Antibody Fv design against a putative modified peptide from unclassified Duganella

Target sequence: MNLPSHSSDAVNVLLDKLANDDDFRAKLLAQPAETLAGIGINAGAGDIPDLRTLPSKEVVQANRVAMQEKLGSPVAMALFLLAGTV

Starting Fv, numbered sequentially along each chain: VH: QVQLQQSGPGLVKPSQTLSLTCGISGDSITNIFSFWNWLRQSPSRGLEWLGRTHHLHGGKNDYAVSMKSRITINPDTSRNQFSLQLNSVTPEDTAVYYCARGDFSDSGSTLSIFDVWGRGTLVTVSS VL: QSVLTQPPSASGTPGQRVTISCSGSSSNIGRNFVNWYQQVPGKPPKLLIYYNNNRASGVSDRFSGSKSGTSASLAISGLQSEDEADYYCEAWDSSLRAWVFGGGTKLTVL

Predicted structure:
């Protein structure tokens, strides 16, 4: 019997919003720490990339399962999805 | 086992374009967890990161600010490889050029490490 | 001048412990993880330590890393002749928006 994980709830909300919610995507790029905190993801300010991009909604939908299997924590997931800074 | 195979000319004249190619075996250029980097190493400047491409963000590239005006990195999904073009080279661009894979790890909360490297290609810029 | 500062050389005898320092700033080591690479002459760098203190696959437990404030350290215990190489530290720099490397430390095993 697999125990439910609290990280899956926050990860699911993040991925749902990234796949479907343009306003959330814009807020996440503009104010990442505050936006993540609003869905229960508390990333340290020093860990958040300075210049950020997001994968397209299509890429998020197509790769959702693979990302959840690779990245177990909501913080790691959020930082991976914001990768592409420079 | 992931391996990177570099190819390209070792001599380039000043003001011309340096072009190198890195072939990938054991992984895919479209792997969303992999970042594909170019770096270089010279006695005067040491190791320098030049830029990267990654599939997760639609192939959007990241370039070092110092290189941004001269550099292009192109993925080639059909050949499972990626290239470096560096325009308007001078003798200060003489270096050993490396391609390298960066892998995102769940053990930390930061980006890319350079866990697989190509063998390196010495490129001399000289007339 | 490299952004991260390493001693240009270090030495030890077989069996000894050697440490190699790496000094940075709040824009790099102070807020970001440190990685270490070993480079044998004529070969590409090889990942040794990642995210401050994790050994890469196949790396001996004689190698360890640590970080404090804006500085990092690579330690090599039980020094062996095959440890003779150049060692580089590396971190992301938020001000330069680039991965930056130390100038390298040439380790000699006497």
């Amino acid at each position: 019997m697999n125990l439910p994980s609290h990280s899956s709830d926050a990860v699911n909300v993040l991925l749902d919003k990234l796949a479907n919610d343009d306003d959330f995507r814009a807020k996440l790029l503009a104010q990442p720490a505050e936006t993540l905190a609003g869905i229960g993801i508390n990333a340290g300010a020093g860990d958040i990339p300075d210049l950020r991009t997001l994968p397209s909604k299509e890429v998020v939908q197509a790769n959702r399962v693979a990302m959840q299997e690779k990245l177990g924590s909501p913080v790691a997931m959020a930082l991976f999805l914001l990768a592409g800074t420079v | 086992q992931v391996q990177l195979q570099q190819s390209g000319p070792g001599l380039v004249k000043p003001s011309q374009t340096l072009s190198l190619t890195c072939g990938i075996s054991g992984d895919s250029i479209t792997n969303i967890f992999s970042f594909w980097n170019w770096l270089r190493q010279s006695p005067s400047r040491g190791l320098e990161w030049l830029g990267r491409t990654h599939h997760l963000h639609g192939g959007k590239n990241d370039y070092a600010v110092s290189m941004k005006s001269r550099i292009t990195i192109n993925p080639d999904t059909s050949r499972n490889q990626f290239s470096l073009q560096l325009n308007s080279v001078t003798p200060e661009d003489t270096a050993v050029y490396y391609c390298a894979r960066g892998d995102f790890s769940d053990s930390g909360s930061t980006l890319s490490i350079f866990d697989v490297w190509g063998r390196g290609t010495l490129v001399t810029v000289s007339s | 001048q490299s952004v991260l500062t390493q001693p240009p050389s270090a030495s030890g005898t077989p069996g000894q412990r050697v440490t190699i320092s790496c000094s940075g700033s709040s824009s790099n080591i102070g807020r970001n993880f440190v990685n270490w690479y070993q480079q044998v002459p004529g070969k590409p760098p090889k990942l040794l330590i990642y995210y401050n203190n994790n050994r890469a696959s196949g790396v001996s437990d004689r190698f360890s890393g640590s970080k404090s404030g804006t500085s990092a350290s690579l330690a090599i215990s039980g020094l062996q002749s095959e440890d003779e190489a150049d060692y580089y530290c590396e971190a992301w720099d938020s001000s330069l928006r680039a991965w930056v490397f130390g100038g390298g430390t040439k380790l000699t095993v006497l």

All structures and binding effects here are model predictions, and experiments might show something different.

The first step is heavy-chain S109->A in CDR-H3, where the serine grazes target L79. The mutation seems to leave predicted affinity intact. Alanine makes no lasting contact, and heavy-chain D106 loses its hydrogen bond to the target G72 backbone, apparently at little cost. The starting design remains the incumbent.

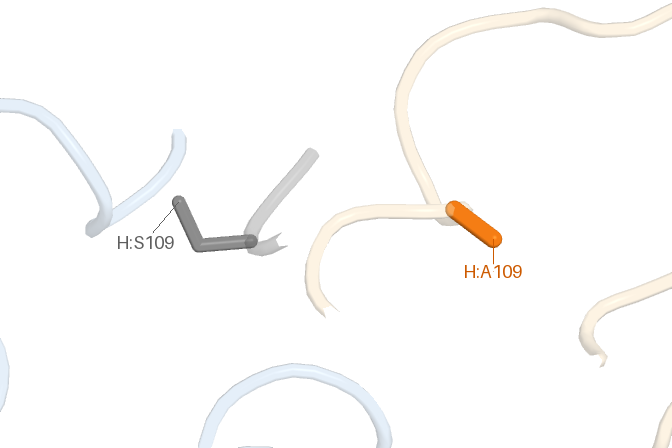
Heavy-chain S109->A, with the old binder laid onto the new pose and no target residue near enough to draw; close-ups show old side chains in gray, new ones in orange and target residues in blue. Each close-up shows one of several predicted models, with close polar atoms joined by dashes; some don't hold up in repeat predictions, and the text doesn't count them.

Heavy-chain H57->N changes a CDR-H2 histidine that lies against target L54 and P55 and hydrogen-bonds to T53 and the L81 backbone. If you make this mutation, predicted binding goes down, so it is dropped. The variant cannot be placed reliably on the target. Asparagine can hydrogen-bond but may miss the ring's reach and flat packing surface.

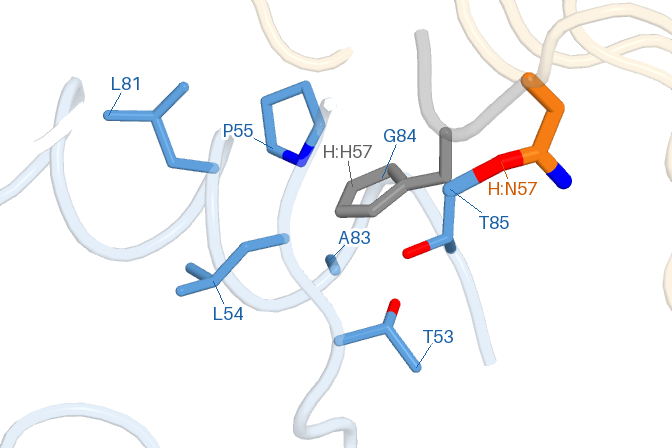
Heavy-chain H57->N with target T53, L54, P55, L81, A83, G84 and T85.

Heavy-chain I113->A trims a CDR-H3 residue with no stable target contact. As a result, predicted affinity increases, and this variant becomes the incumbent. Alanine does not reach the target either, but heavy-chain T110 now meets target A83. The smaller side chain may let the loop settle differently.

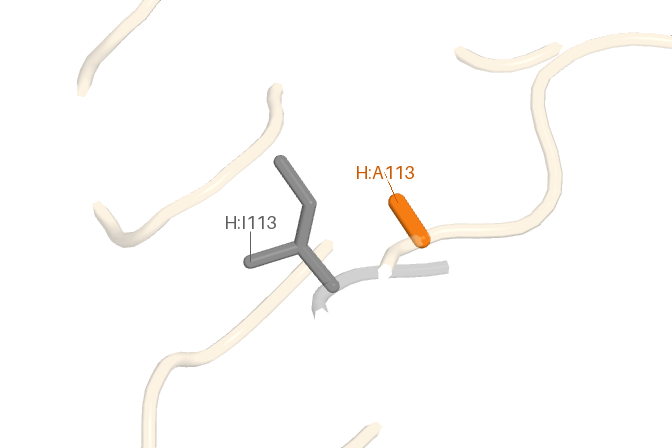
Heavy-chain I113->A, with no target residue near enough to draw.

Light-chain W99->Y replaces a CDR-L3 tryptophan that also sits clear of the target. It seems to diminish predicted affinity and is set aside. Tyrosine gains no contact, while heavy-chain H57 loses its packing on target T53, L54 and P55, suggesting an indirect effect on how the Fv sits.

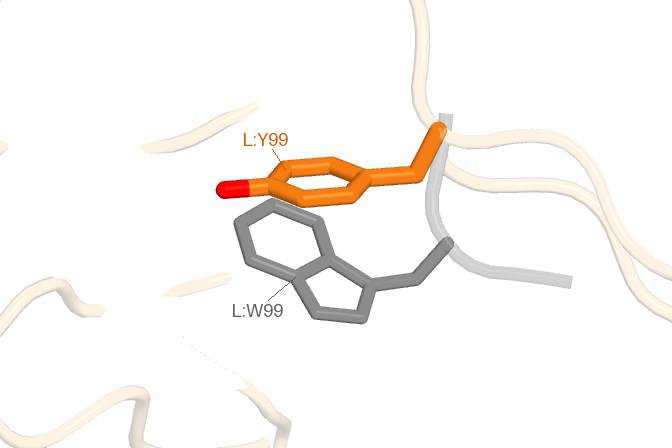
Light-chain W99->Y, with no target residue in drawing range.

Heavy-chain L56->M alters the CDR-H2 leucine that rests on target P55 and F80. With this mutation, modelled binding goes down, and leucine stays. Methionine keeps the same partners. Elsewhere, heavy-chain D103 gains a salt bridge to target K70 and heavy-chain F33 loses target L71. Leucine's compact, branched shape may suit this nonpolar spot better than a flexible chain.

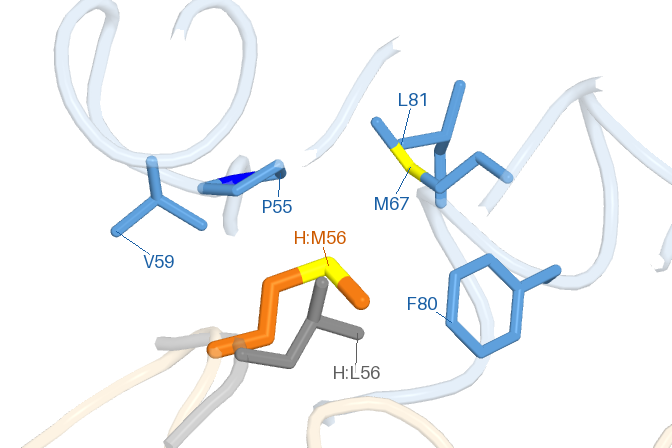
Heavy-chain L56->M with target P55, V59, M67, F80 and L81.

The next step combines heavy-chain L56->F/D106->S with light-chain R31->G. L56 sits on target P55 and F80, D106 in CDR-H3 brushes target K70 and A76, and R31 in CDR-L1 brushes target D50. As a result of these mutations, predicted affinity decreases sharply, and none is kept. Phenylalanine extends to target V59, M67 and L81, but the serine and glycine hold no contact, and heavy-chain H57 slips off target P55 and G84. The ring may crowd H57, though no mutation can be blamed individually.

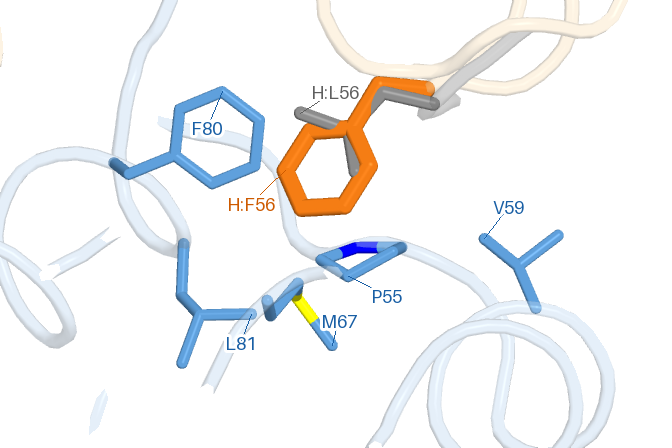
Heavy-chain L56->F with target P55, V59, M67, F80 and L81.

Heavy-chain H57->L returns to the histidine, which in the incumbent packs against target T53, L54, P55 and G84 and hydrogen-bonds to T53 and the G84 backbone. The mutation seems to diminish predicted affinity greatly and is discarded. Again, no reliable binding geometry emerges. Since neither asparagine nor leucine substitutes, the site probably needs both ring shape and hydrogen bonding.

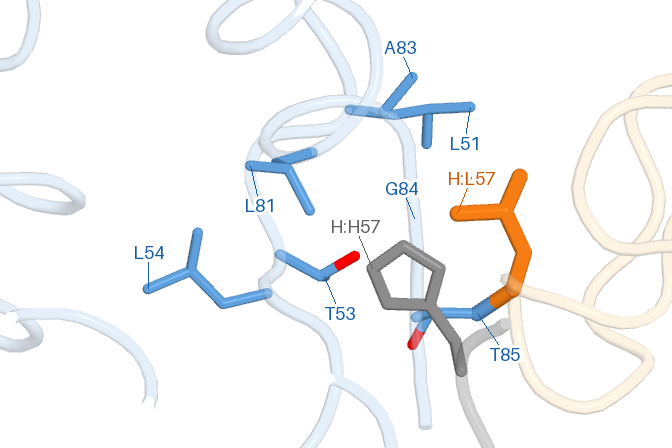
Heavy-chain H57->L with target L51, T53, L54, L81, A83, G84 and T85.

Heavy-chain H54->T changes another CDR-H2 histidine, which only skims target G84. If you make it, predicted binding goes down, so the incumbent stands. Threonine has no lasting contact, and heavy-chain F33 and K60 lose target L71 and T85, respectively. H54 may help position the surrounding loops.

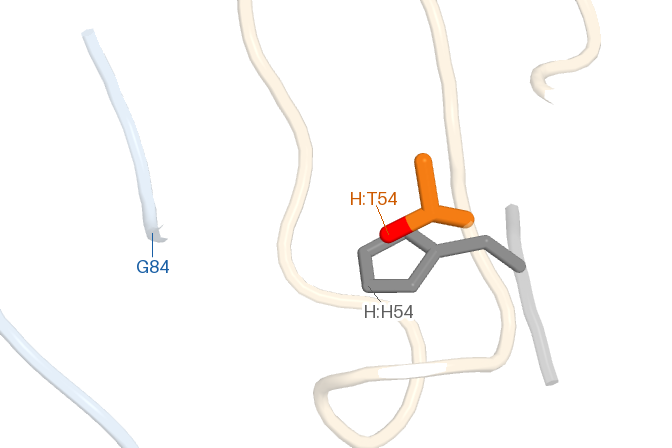
Heavy-chain H54->T with target G84.

Heavy-chain G58->D/F104->W comes together with light-chain W99->Y. F104 in CDR-H3 lies on target L71 and F80, while G58 in CDR-H2 and W99 have no regular partners. As a result of the combination, predicted affinity increases, giving a new incumbent. W104 spreads across target K70, A76, M77 and F80, D58 grazes target S56 and V59, and Y99 stays clear. Heavy-chain F33 trades target L71 for M77, while heavy-chain F35 gains target F80 and T110 gains target G84. A larger ring on this mostly nonpolar helical surface is a plausible explanation, but it is not tested alone, and W99->Y by itself was unfavorable.

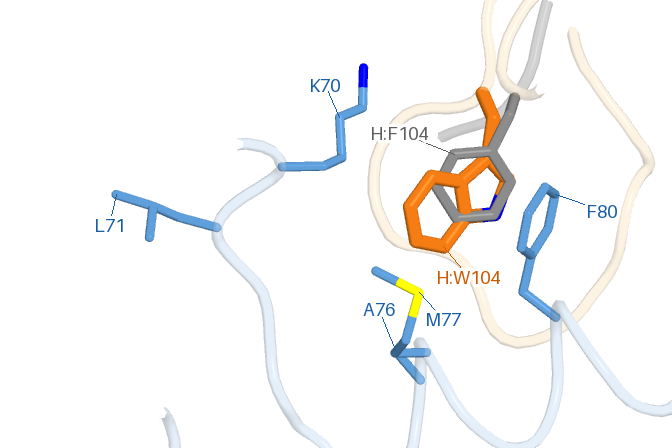
Heavy-chain F104->W with target K70, L71, A76, M77 and F80.

Heavy-chain L56->Y again replaces the leucine on target P55 and F80. It seems to diminish predicted affinity and is not retained. Tyrosine adds packing on target L81 and G84 and hydrogen bonds to the F80 and L81 backbones. However, heavy-chain F33 and F35 lose target M77 and F80, and heavy-chain D62 loses its hydrogen bond to the target V86 backbone. As with the other replacements here, a longer side chain may unsettle its neighbors.

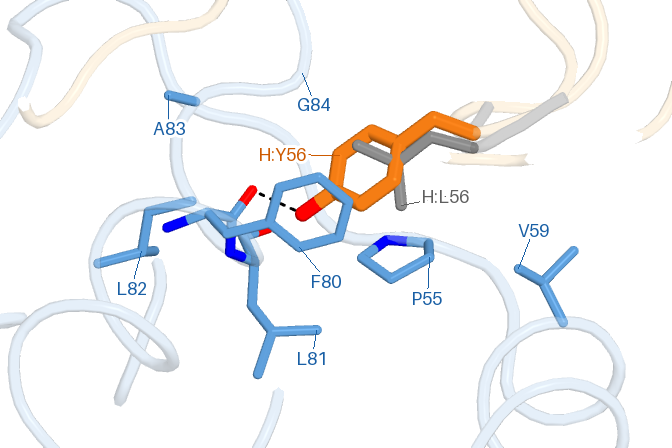
Heavy-chain L56->Y with target P55, V59, F80, L81, L82, A83 and G84.

Heavy-chain D103->L removes a CDR-H3 charge that has no consistent target partner. With this mutation, modelled binding stays put, and the incumbent is unchanged. Leucine finds no partner either. Heavy-chain H57 gains contacts with target L81 and A83, perhaps offsetting contacts lost elsewhere with target M77, G84 and V86.

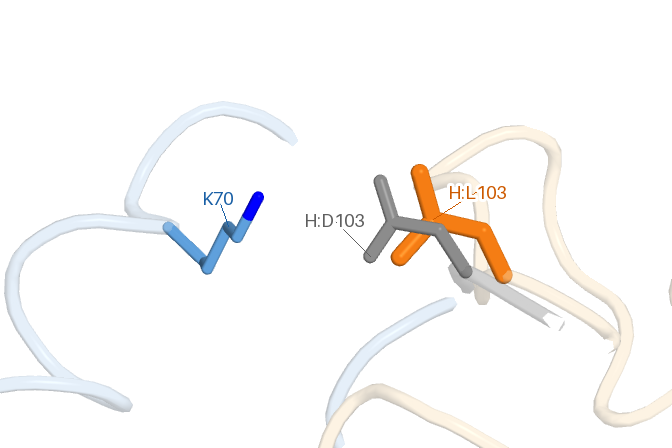
Heavy-chain D103->L with target K70.

Heavy-chain D106->G removes a side chain that lightly touches target L71, G72, S73 and A76. As a result, predicted affinity increases, and the mutation is carried forward. Glycine only grazes A76, and heavy-chain H57 loses a hydrogen bond to the target L54 backbone, so contacts do not explain the gain. Shedding an unpaired charge or freeing the backbone could help CDR-H3 fit against this target loop.

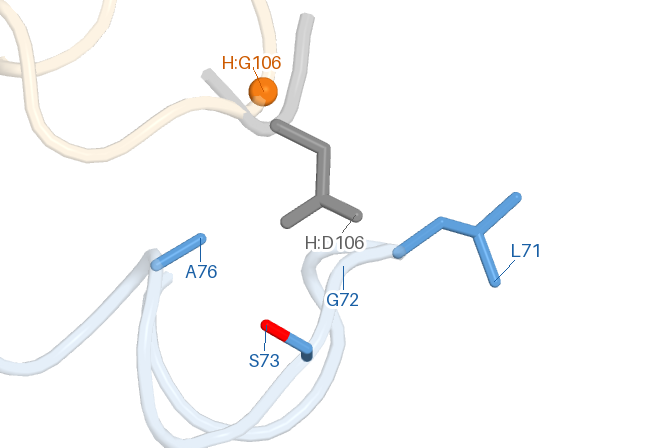
Heavy-chain D106->G with target L71, G72, S73 and A76.

Heavy-chain G102->Q adds a side chain at a CDR-H3 position that does not engage the target. It seems to diminish predicted affinity, so the incumbent keeps its glycine. Glutamine finds no partner, and heavy-chain H57 and T110 lose target T85 and F80, respectively. In this pose, the added bulk may disturb the loop.

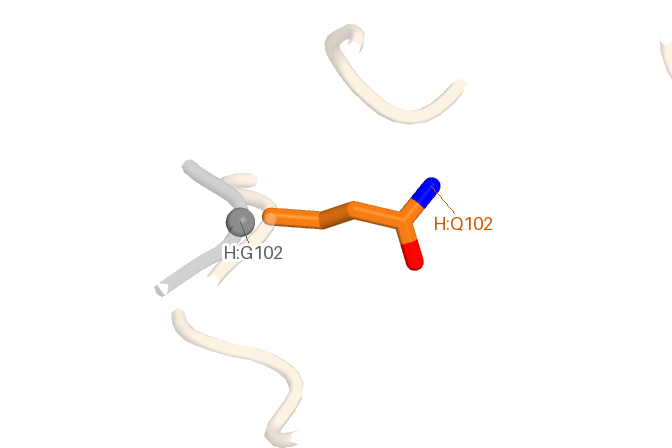
Heavy-chain G102->Q, with no target residue near enough to draw.

Heavy-chain G102->Q/G108->E/L111->Q changes CDR-H3 more broadly. G102 is out of contact, G108 skims target A76, L79, F80 and A83, and L111 skims target V86. If you make these together, predicted binding goes up, and the variant becomes the incumbent. The pose shifts: Q102 packs on target T85, Q111 packs on V86, and E108 brushes S73 and A76. Heavy-chain F35 gains target G84 and T85, and heavy-chain R52 hydrogen-bonds to the T85 backbone, while heavy-chain H57 and D62 release T85 and F33 releases target M77. The new grip on the target's C-terminal tail may explain why Q102 is now accommodated, though the credit cannot be divided.

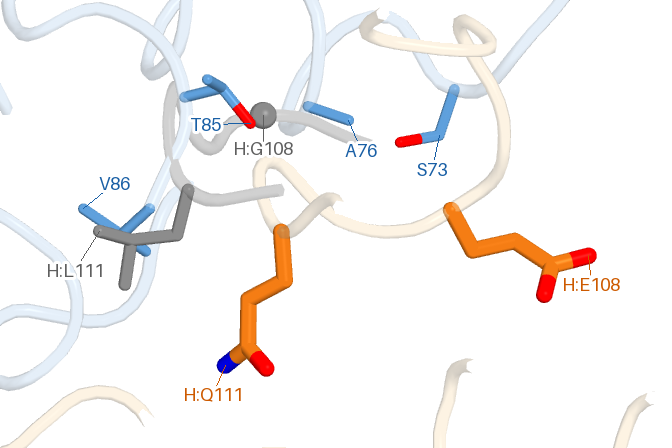
Heavy-chain G108->E/L111->Q with target S73, A76, T85 and V86, the old binder laid onto the new pose.

Heavy-chain F33->Y/S112->T is paired with light-chain R97->W. F33 in CDR-H1 covers target A66, M67, K70 and F80. S112 in CDR-H3 hydrogen-bonds to target T85 and the V86 backbone, and R97 in CDR-L3 forms a salt bridge with target D50 and rests on L51. As a result of these mutations, predicted affinity decreases, and they are dropped. Y33 gains a hydrogen bond to the A66 backbone but loses M67. T112 keeps the V86 bond but no longer hydrogen-bonds to T85, and W97 keeps L51 without the salt bridge. Any of these losses could contribute.

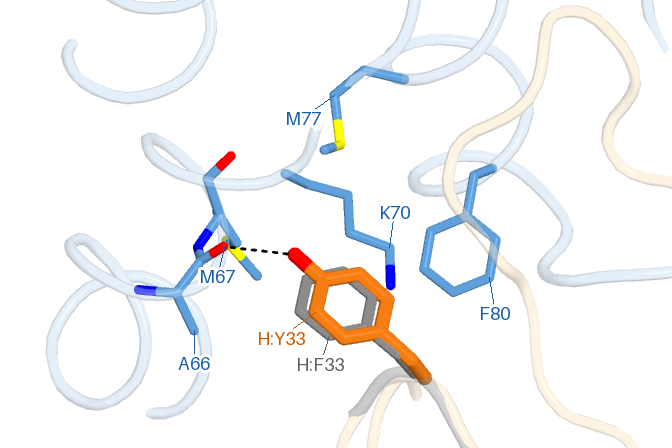
Heavy-chain F33->Y with target A66, M67, K70, M77 and F80.

The best design carries heavy-chain G58->D/G102->Q/F104->W/D106->G/G108->E/L111->Q/I113->A and light-chain W99->Y. It is predicted to bind far better than the start, with a confidently modelled interface.

Final Fv: VH: QVQLQQSGPGLVKPSQTLSLTCGISGDSITNIFSFWNWLRQSPSRGLEWLGRTHHLHDGKNDYAVSMKSRITINPDTSRNQFSLQLNSVTPEDTAVYYCARQDWSGSESTQSAFDVWGRGTLVTVSS VL: QSVLTQPPSASGTPGQRVTISCSGSSSNIGRNFVNWYQQVPGKPPKLLIYYNNNRASGVSDRFSGSKSGTSASLAISGLQSEDEADYYCEAWDSSLRAYVFGGGTKLTVL

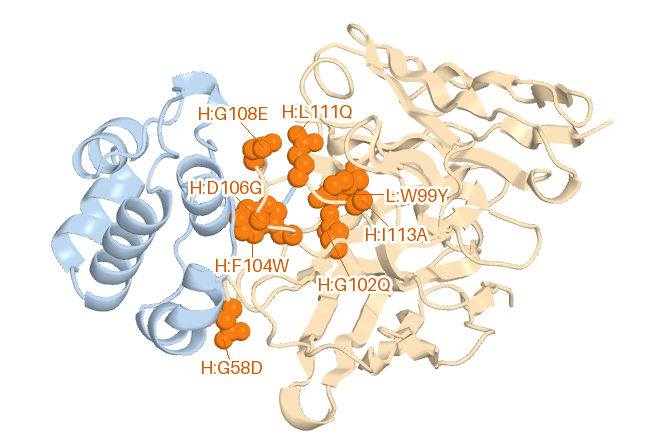
The final complex, with the target pale blue, the binder pale orange and side chains that differ from the start as orange spheres.

The predictions favor nonpolar and aromatic cover for the target's helical surface around M67, A76, M77 and F80, supplied by heavy-chain I32, F33, F35 and W104. Beside target T53 to P55 and L81, they favor heavy-chain leucine at 56 and histidine at 57. Heavy-chain CDR-H3 does better with alanine at 113 and with glycine at 106, whose backbone hydrogen-bonds to target G72 in the final model.

The target's T85 and V86 tail is held by hydrogen bonds from heavy-chain R52, T110 and S112 and light-chain Y99, with packing from heavy-chain Q102 and Q111 and light-chain W92. Light-chain R97 supplies a positive charge for target D50. Q102 and Y99 are favored only in combination with other mutations. The predictions argue against replacing heavy-chain H54 or H57, enlarging heavy-chain L56, or accepting new local contacts at the expense of those that neighboring residues already make.